# Minibinder design against Cor protein

The target is Cor protein from Enterobacterales, possibly a single domain of it. Its binding site combines strands, loops and short helical stretches, with many nonpolar side chains. The binder is an 83-residue minibinder with three helices. All structures and binding effects described here are computed, and none is measured.

Target sequence: MKMINAAAVVLVSLMASGCASNTPPLCYNEAVVMKNRVSVPVFGIRKPVSTTEYLSGGSFGYQWVERSAFTDTSACDRLPVTE

Starting binder: DEEKKLKELITQARLLPAYVSHSKDREKMIKMMQDFLKEIEKKAEEVKDDEELKKKFKKLKKDVKILFAKVLQKFAKEEKHHH

A model of the two together, with the target as the first chain:
Amino acid sequence: MKMINAAAVVLVSLMASGCASNTPPLCYNEAVVMKNRVSVPVFGIRKPVSTTEYLSGGSFGYQWVERSAFTDTSACDRLPVTE
Amino acid sequence: DEEKKLKELITQARLLPAYVSHSKDREKMIKMMQDFLKEIEKKAEEVKDDEELKKKFKKLKKDVKILFAKVLQKFAKEEKHHH
């Protein structure tokens, strides 16, 4: 029951607390999901310790995703942190 | 090395809410979600000897199925509303 690990709880919690927004993204990162190159909109940039994280999501929820999840972050890296 | 694969899949799953929120190609999105679930199931079968890891793959599969169900429900509502 409480063995839901932090990643699973975070996904559910973010979707429950996320507000759908028509706010345009700050920039786009590139990633590969199941061999498909996808453009991932970014709505926030933070560096809580030493690694940059990007706020990604939309109507199905938002979460902070670390830089290592993306294949190209150059467009977003030109912008200052927002948090 | 099976735990490393689990972490890679969890990382990709963290990008799914952003991808499905902004993708306009419903058929490609459905196919990619189906392929993602098949990959998780395949890897869960490959780790038969590690019950703890197998449970983590099954938990990941369940979480992705929940997101997929929400995506399909949204498409059904959009079809009805758009119609």

In the starting model, binder helix 1 runs across target V33, V65 and F70 and along the loop at G57 to F60. Helix 2 meets target M34, and helix 3 meets target F60. Each variant is built on, and compared with, the best design so far. All mutations are in the binder.

1. L67F is predicted to bind better and is kept. In helix 3, L67 touches target F60, while the phenylalanine holds that contact and reaches target M15. Binder F75 also comes against F60 as binder K70 leaves it. The larger ring plausibly offers more nonpolar surface to this patch.

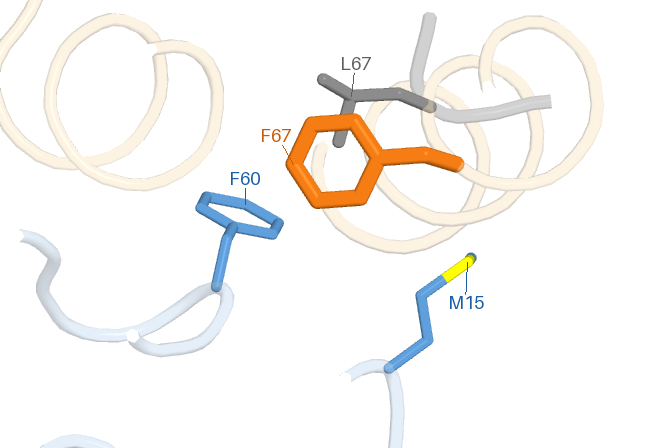
L67F beside target M15 and F60, with the old side chain gray, the new one orange and target residues blue. Each close-up shows one of several predicted models, with close polar atoms joined by dashes; only those that persist from model to model count as bonds in the text.

2. A13R+Y19N+E39D scores far below the best design so far and is dropped. Beforehand, Y19 in helix 1 lies against target N36 and V38, while A13 and E39 only graze target L11 and M34, respectively. The variant cannot be placed reliably on the target. Loss of the tyrosine ring is a reasonable suspect, but the three effects cannot be separated.

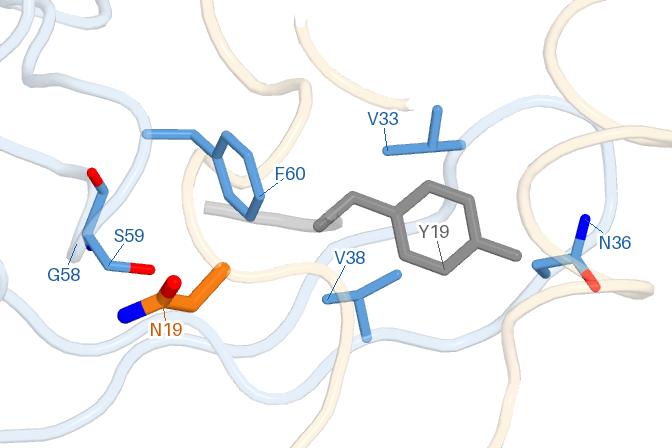
Y19N laid onto the earlier pose, near target V33, N36, V38 and F60.

3. F75Y ranks higher and is carried forward. Both rings contact target F60 from helix 3. Elsewhere, binder Q12 picks up target V33 and binder P17 loses target Q63. Tyrosine preserves the aromatic surface, but its hydroxyl makes no evident hydrogen bond to the target, so the gain has no clear explanation.

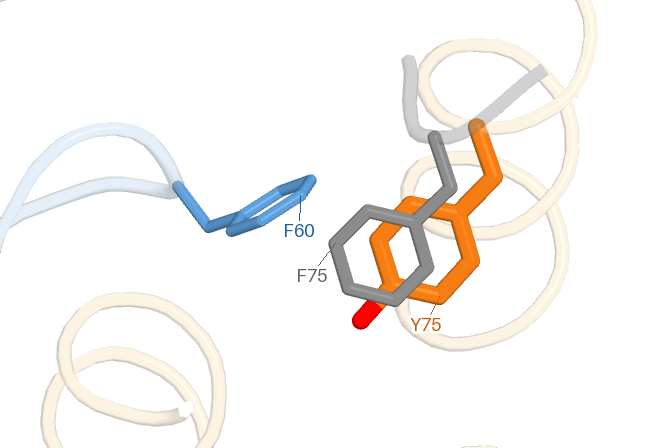
F75Y next to target F60.

4. With L15K+M32F+K74D, predicted affinity decreases sharply, and the variant is discarded. It yields no dependable pose. L15 in helix 1 normally nestles among target V33, V40, V65 and F70, where a charged lysine would probably be costly to bury. M32 contacts target M34 and K74 contacts target F60, so either of the other mutations could contribute.

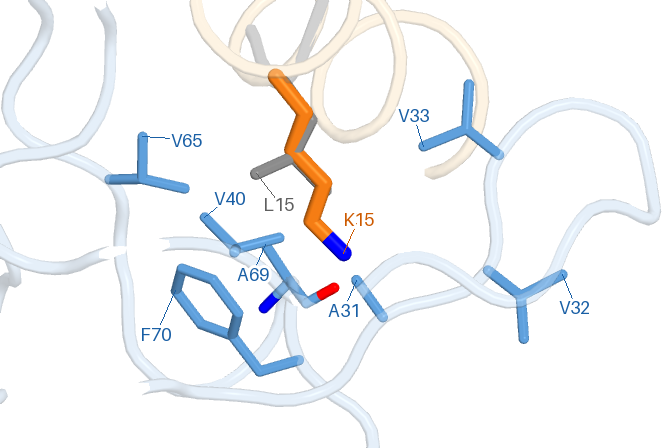
L15K laid onto the earlier pose, among target V33, V40, V65 and F70.

5. Q12E+A18S+K56E is favored by the calculation, and all three mutations are retained. In helix 1, E12 keeps the glutamine's contact with target V33 and its hydrogen bond to the target M34 backbone. S18, small like alanine, still fits against target S56 and G57. In helix 3, E56 brushes target M1 and I4, where the lysine had no lasting contact. The interface changes little, and no single mutation can be credited.

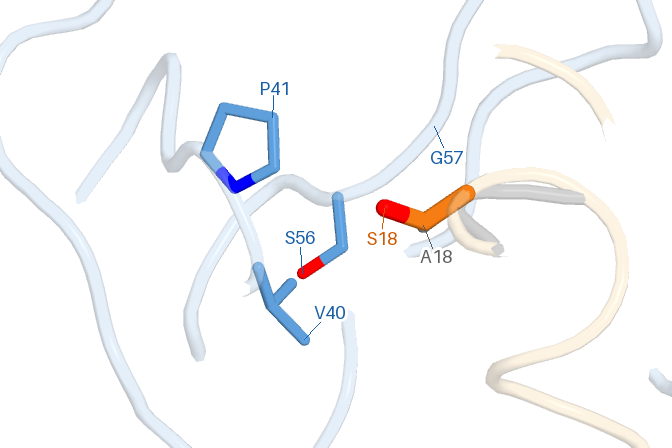
A18S near target S56 and G57, with the old binder laid onto the new pose.

6. M32I ranks lower and is not kept. This helix 2 position still touches target M34, but binder Y19 loses target N36. Isoleucine is shorter than methionine and branches near the backbone, so it may fit less well here despite being nonpolar.

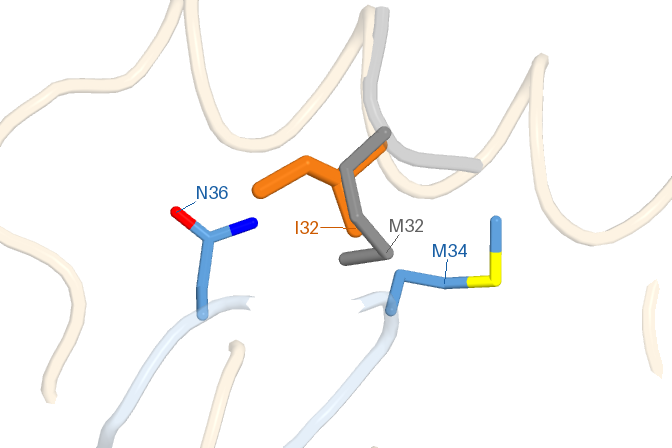
M32I beside target M34 and N36.

7. F67L scores about level with the best design so far, so F67 stays. The phenylalanine now contacts target V10 and F60. Leucine retains only F60, and binder Y75 loses its own contact with that ring. The advantage of phenylalanine in variant 1 may therefore depend on the rest of the sequence, which has since changed.

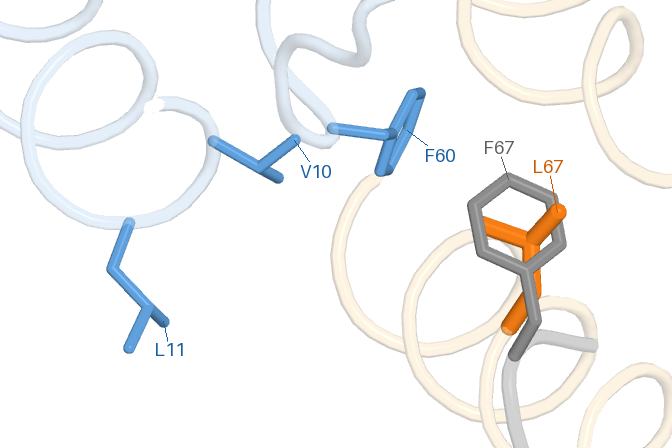
F67L near target V10, L11 and F60.

8. D63S leaves the ranking essentially unchanged and is not adopted. D63 in helix 3 rests against target V10, which the smaller serine only skims. Neither that contact nor the negative charge appears to matter much.

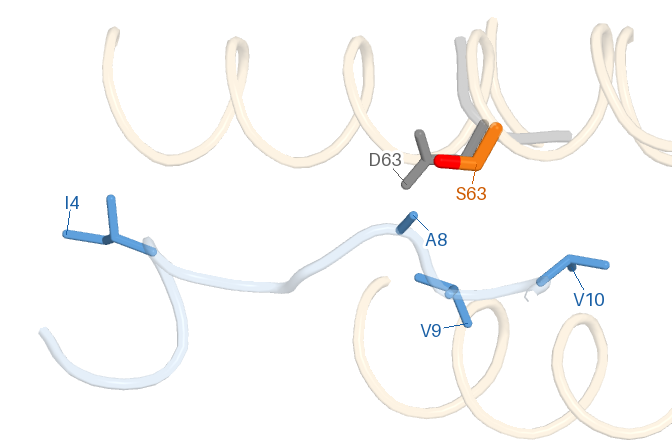
D63S near target V9 and V10.

9. L6T is predicted to bind much worse and is rejected. Near the start of helix 1, L6 contacts target I4, and threonine fails to maintain this. Binder L15 also loses target V40 and binder Y75 loses target F60, although binder R14 gains target V10. A shorter, more polar residue that is less suited to helices probably weakens both the local contact and the seating of the binder.

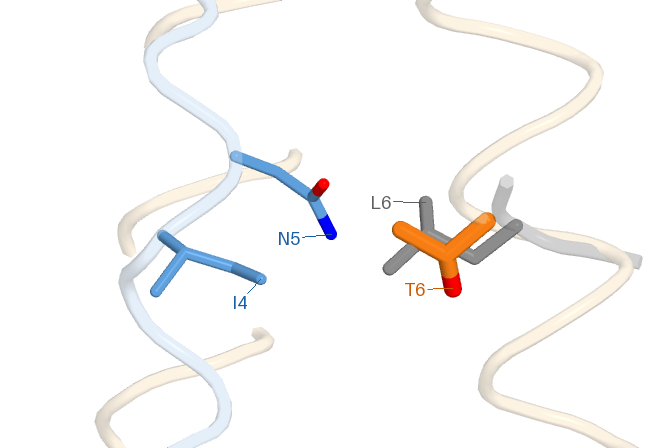
L6T beside target I4 and N5.

10. E56R makes no appreciable difference to predicted affinity, and E56 remains. The glutamate's faint contact with target M1 and I4 gives way to an equally faint one with target M3. Tolerance of the reversed charge suggests that this edge position has no specific electrostatic role.

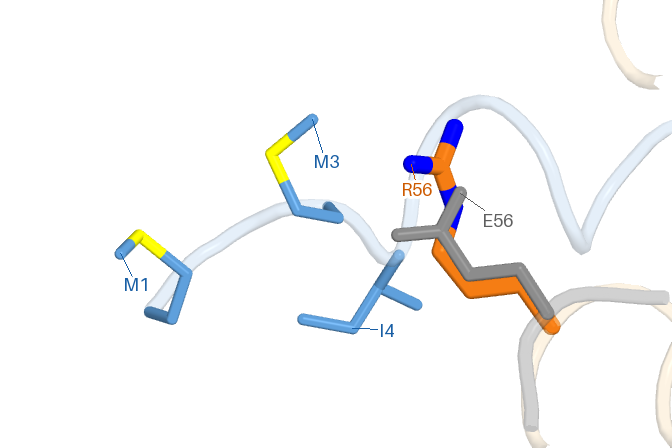
E56R near target M1, M3 and I4.

11. The calculation disfavors Y19F+E51K+K70Q, which is set aside. F19 retains the tyrosine's contacts with target V33, N36 and V38 and adds target M34. In helix 3, position 51 stays clear of the target, while position 70 trades glancing contacts with target L11 and F60 for target L14. The contacts do not explain the decline, which could stem from the missing hydroxyl or either charge change.

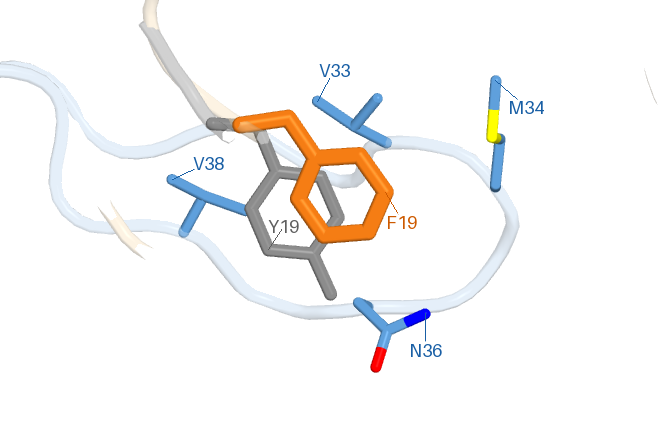
Y19F among target V33, M34, N36 and V38.

12. M32Q ranks far lower, so methionine stays. Glutamine still touches target M34 and adds a hydrogen bond to its backbone. Binder S18 meanwhile exchanges its close fit against target S56 and G57 for a hydrogen bond to the G57 backbone. The new bonds apparently do not repay the loss of nonpolar surface. Together with M32I, this suggests that both shape and hydrophobicity count here.

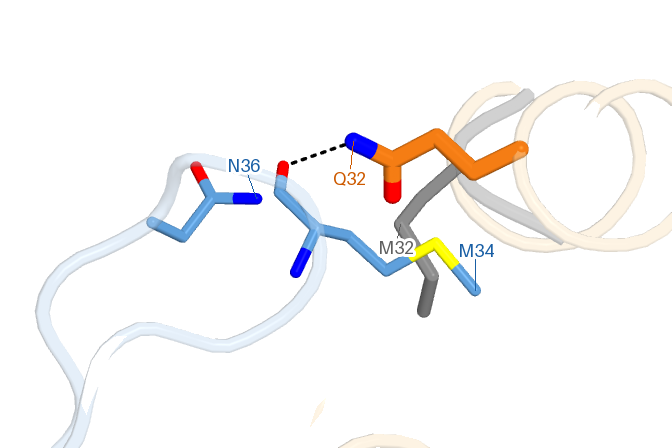
M32Q beside target M34 and N36.

13. E56F scores far below the best design so far and is dropped. The ring makes firmer contact with target I4 than the glutamate does, and binder T11 gains a hydrogen bond to target E66. These gains do not account for the result. Since glutamate and arginine are both tolerated, a bulky hydrophobic ring may simply be ill suited to this peripheral position.

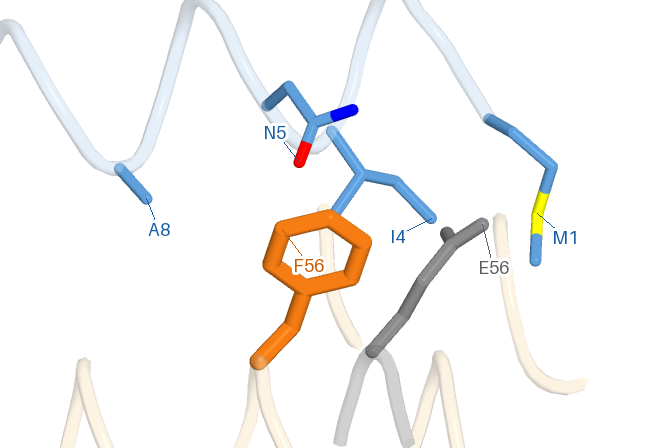
E56F near target M1, I4, N5 and A8.

14. Predicted affinity decreases steeply with S21A+K70Q+V71T, and none is kept. S21 in helix 1 sits against target G58 and hydrogen bonds to the backbone of target S59 and F60. Alanine loses all of this and merely grazes F60. Q70 touches target M15 instead of skimming L11 and F60, and T71 keeps the valine's contact with F60 but is more polar. The binder shifts, with its H22 leaving target P41. The lost hydrogen bonds are a likely cause, though S21A is not tested alone.

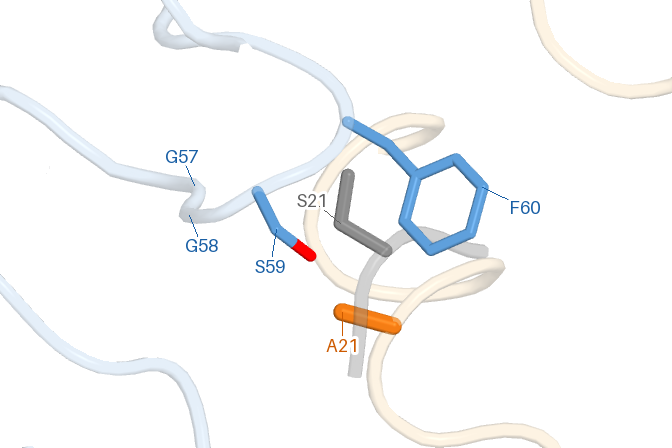
S21A against the target loop of G57, G58, S59 and F60.

15. P17K+F36M+E52R is strongly disfavored by the calculation and is discarded. P17 in helix 1 meets target G61, whereas the lysine meets target Q63. M36 keeps the phenylalanine's contact with target M34, and position 52 remains away from the target. The pose moves: binder L15 leaves target V40 for A31 and A69, and binder Y19 loses target V33. Removing proline may reshape helix 1, but the other mutations could share the blame.

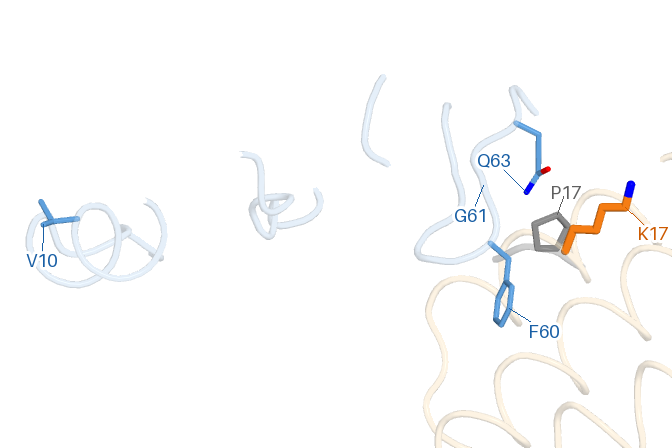
P17K near target F60, G61 and Q63.

16. R14V is predicted to bind far worse and is rejected. R14 in helix 1 lies against target V9, and with valine there is no reliable pose. Valine lacks arginine's reach and charge and is a poorer helix former, any of which might explain so large an effect.

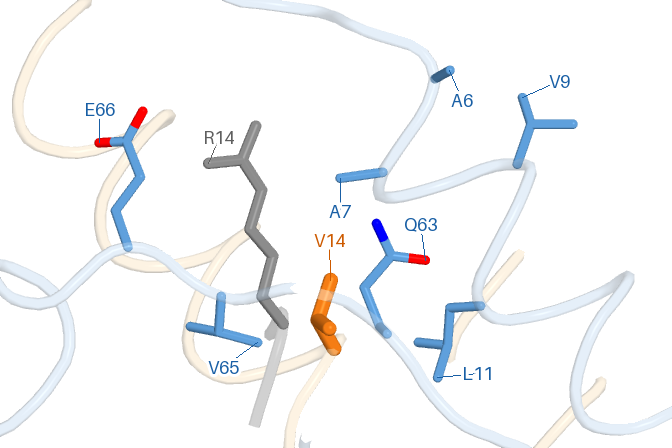
R14V laid out among target V9, Q63, V65 and E66.

17. E3K ranks about the same and is not taken up. At the start of helix 1, E3 just brushes target M1, and lysine makes no persistent contact. The charge here seems unimportant.

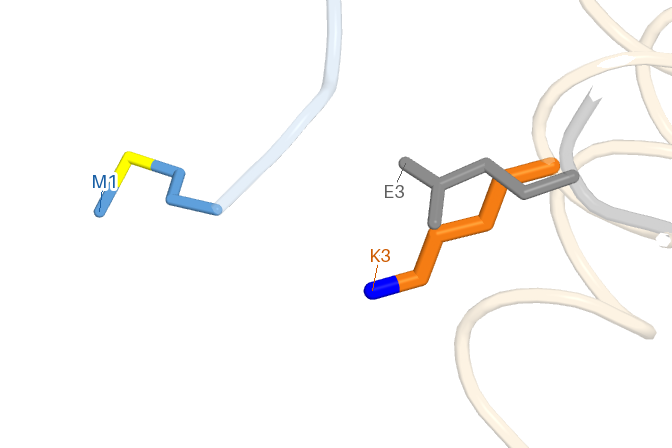
E3K near target M1.

The best design overall is variant 5, which carries Q12E+A18S+K56E+L67F+F75Y. It ranks far above the starting binder, and its interface is predicted with confidence.

Final binder: DEEKKLKELITEARLLPSYVSHSKDREKMIKMMQDFLKEIEKKAEEVKDDEELKKEFKKLKKDVKIFFAKVLQKYAKEEKHHH

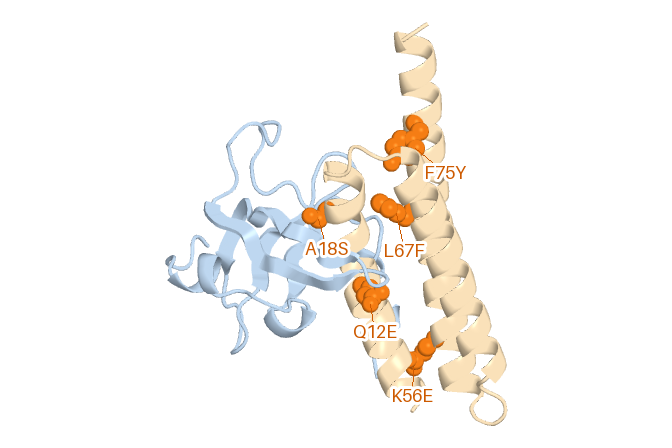
The final complex, with the target pale blue, the binder pale orange and side chains that differ from the start as orange spheres.

## What the target wants

The predictions favor a binder whose helix 1 carries most of the interface. Single mutations support a sizeable nonpolar residue at binder position 6, against target I4, and the long arginine at 14, against target V9. Contacts and combined mutations suggest, less directly, keeping L15 in the target's hydrophobic patch, P17 by target G61, a small residue at 18 and tyrosine at 19. Binder E12, S21 and H22 supply hydrogen bonds to the target backbone.

In helix 2, methionine is favored at 32, where it joins binder F36 against target M34. Helix 3 surrounds target F60 with F67, V71, K74 and Y75. Tyrosine is preferred to phenylalanine at 75, while leucine serves about as well as phenylalanine at 67 in the final sequence. Binder positions 3 and 56 accept either charge, and 63 accepts serine.

The predictions argue against short, branched residues at binder positions 6 and 14, isoleucine or glutamine at 32, and phenylalanine at 56. Burying a charge at 15 or removing the hydroxyl at 21 also looks risky, although neither is tested alone.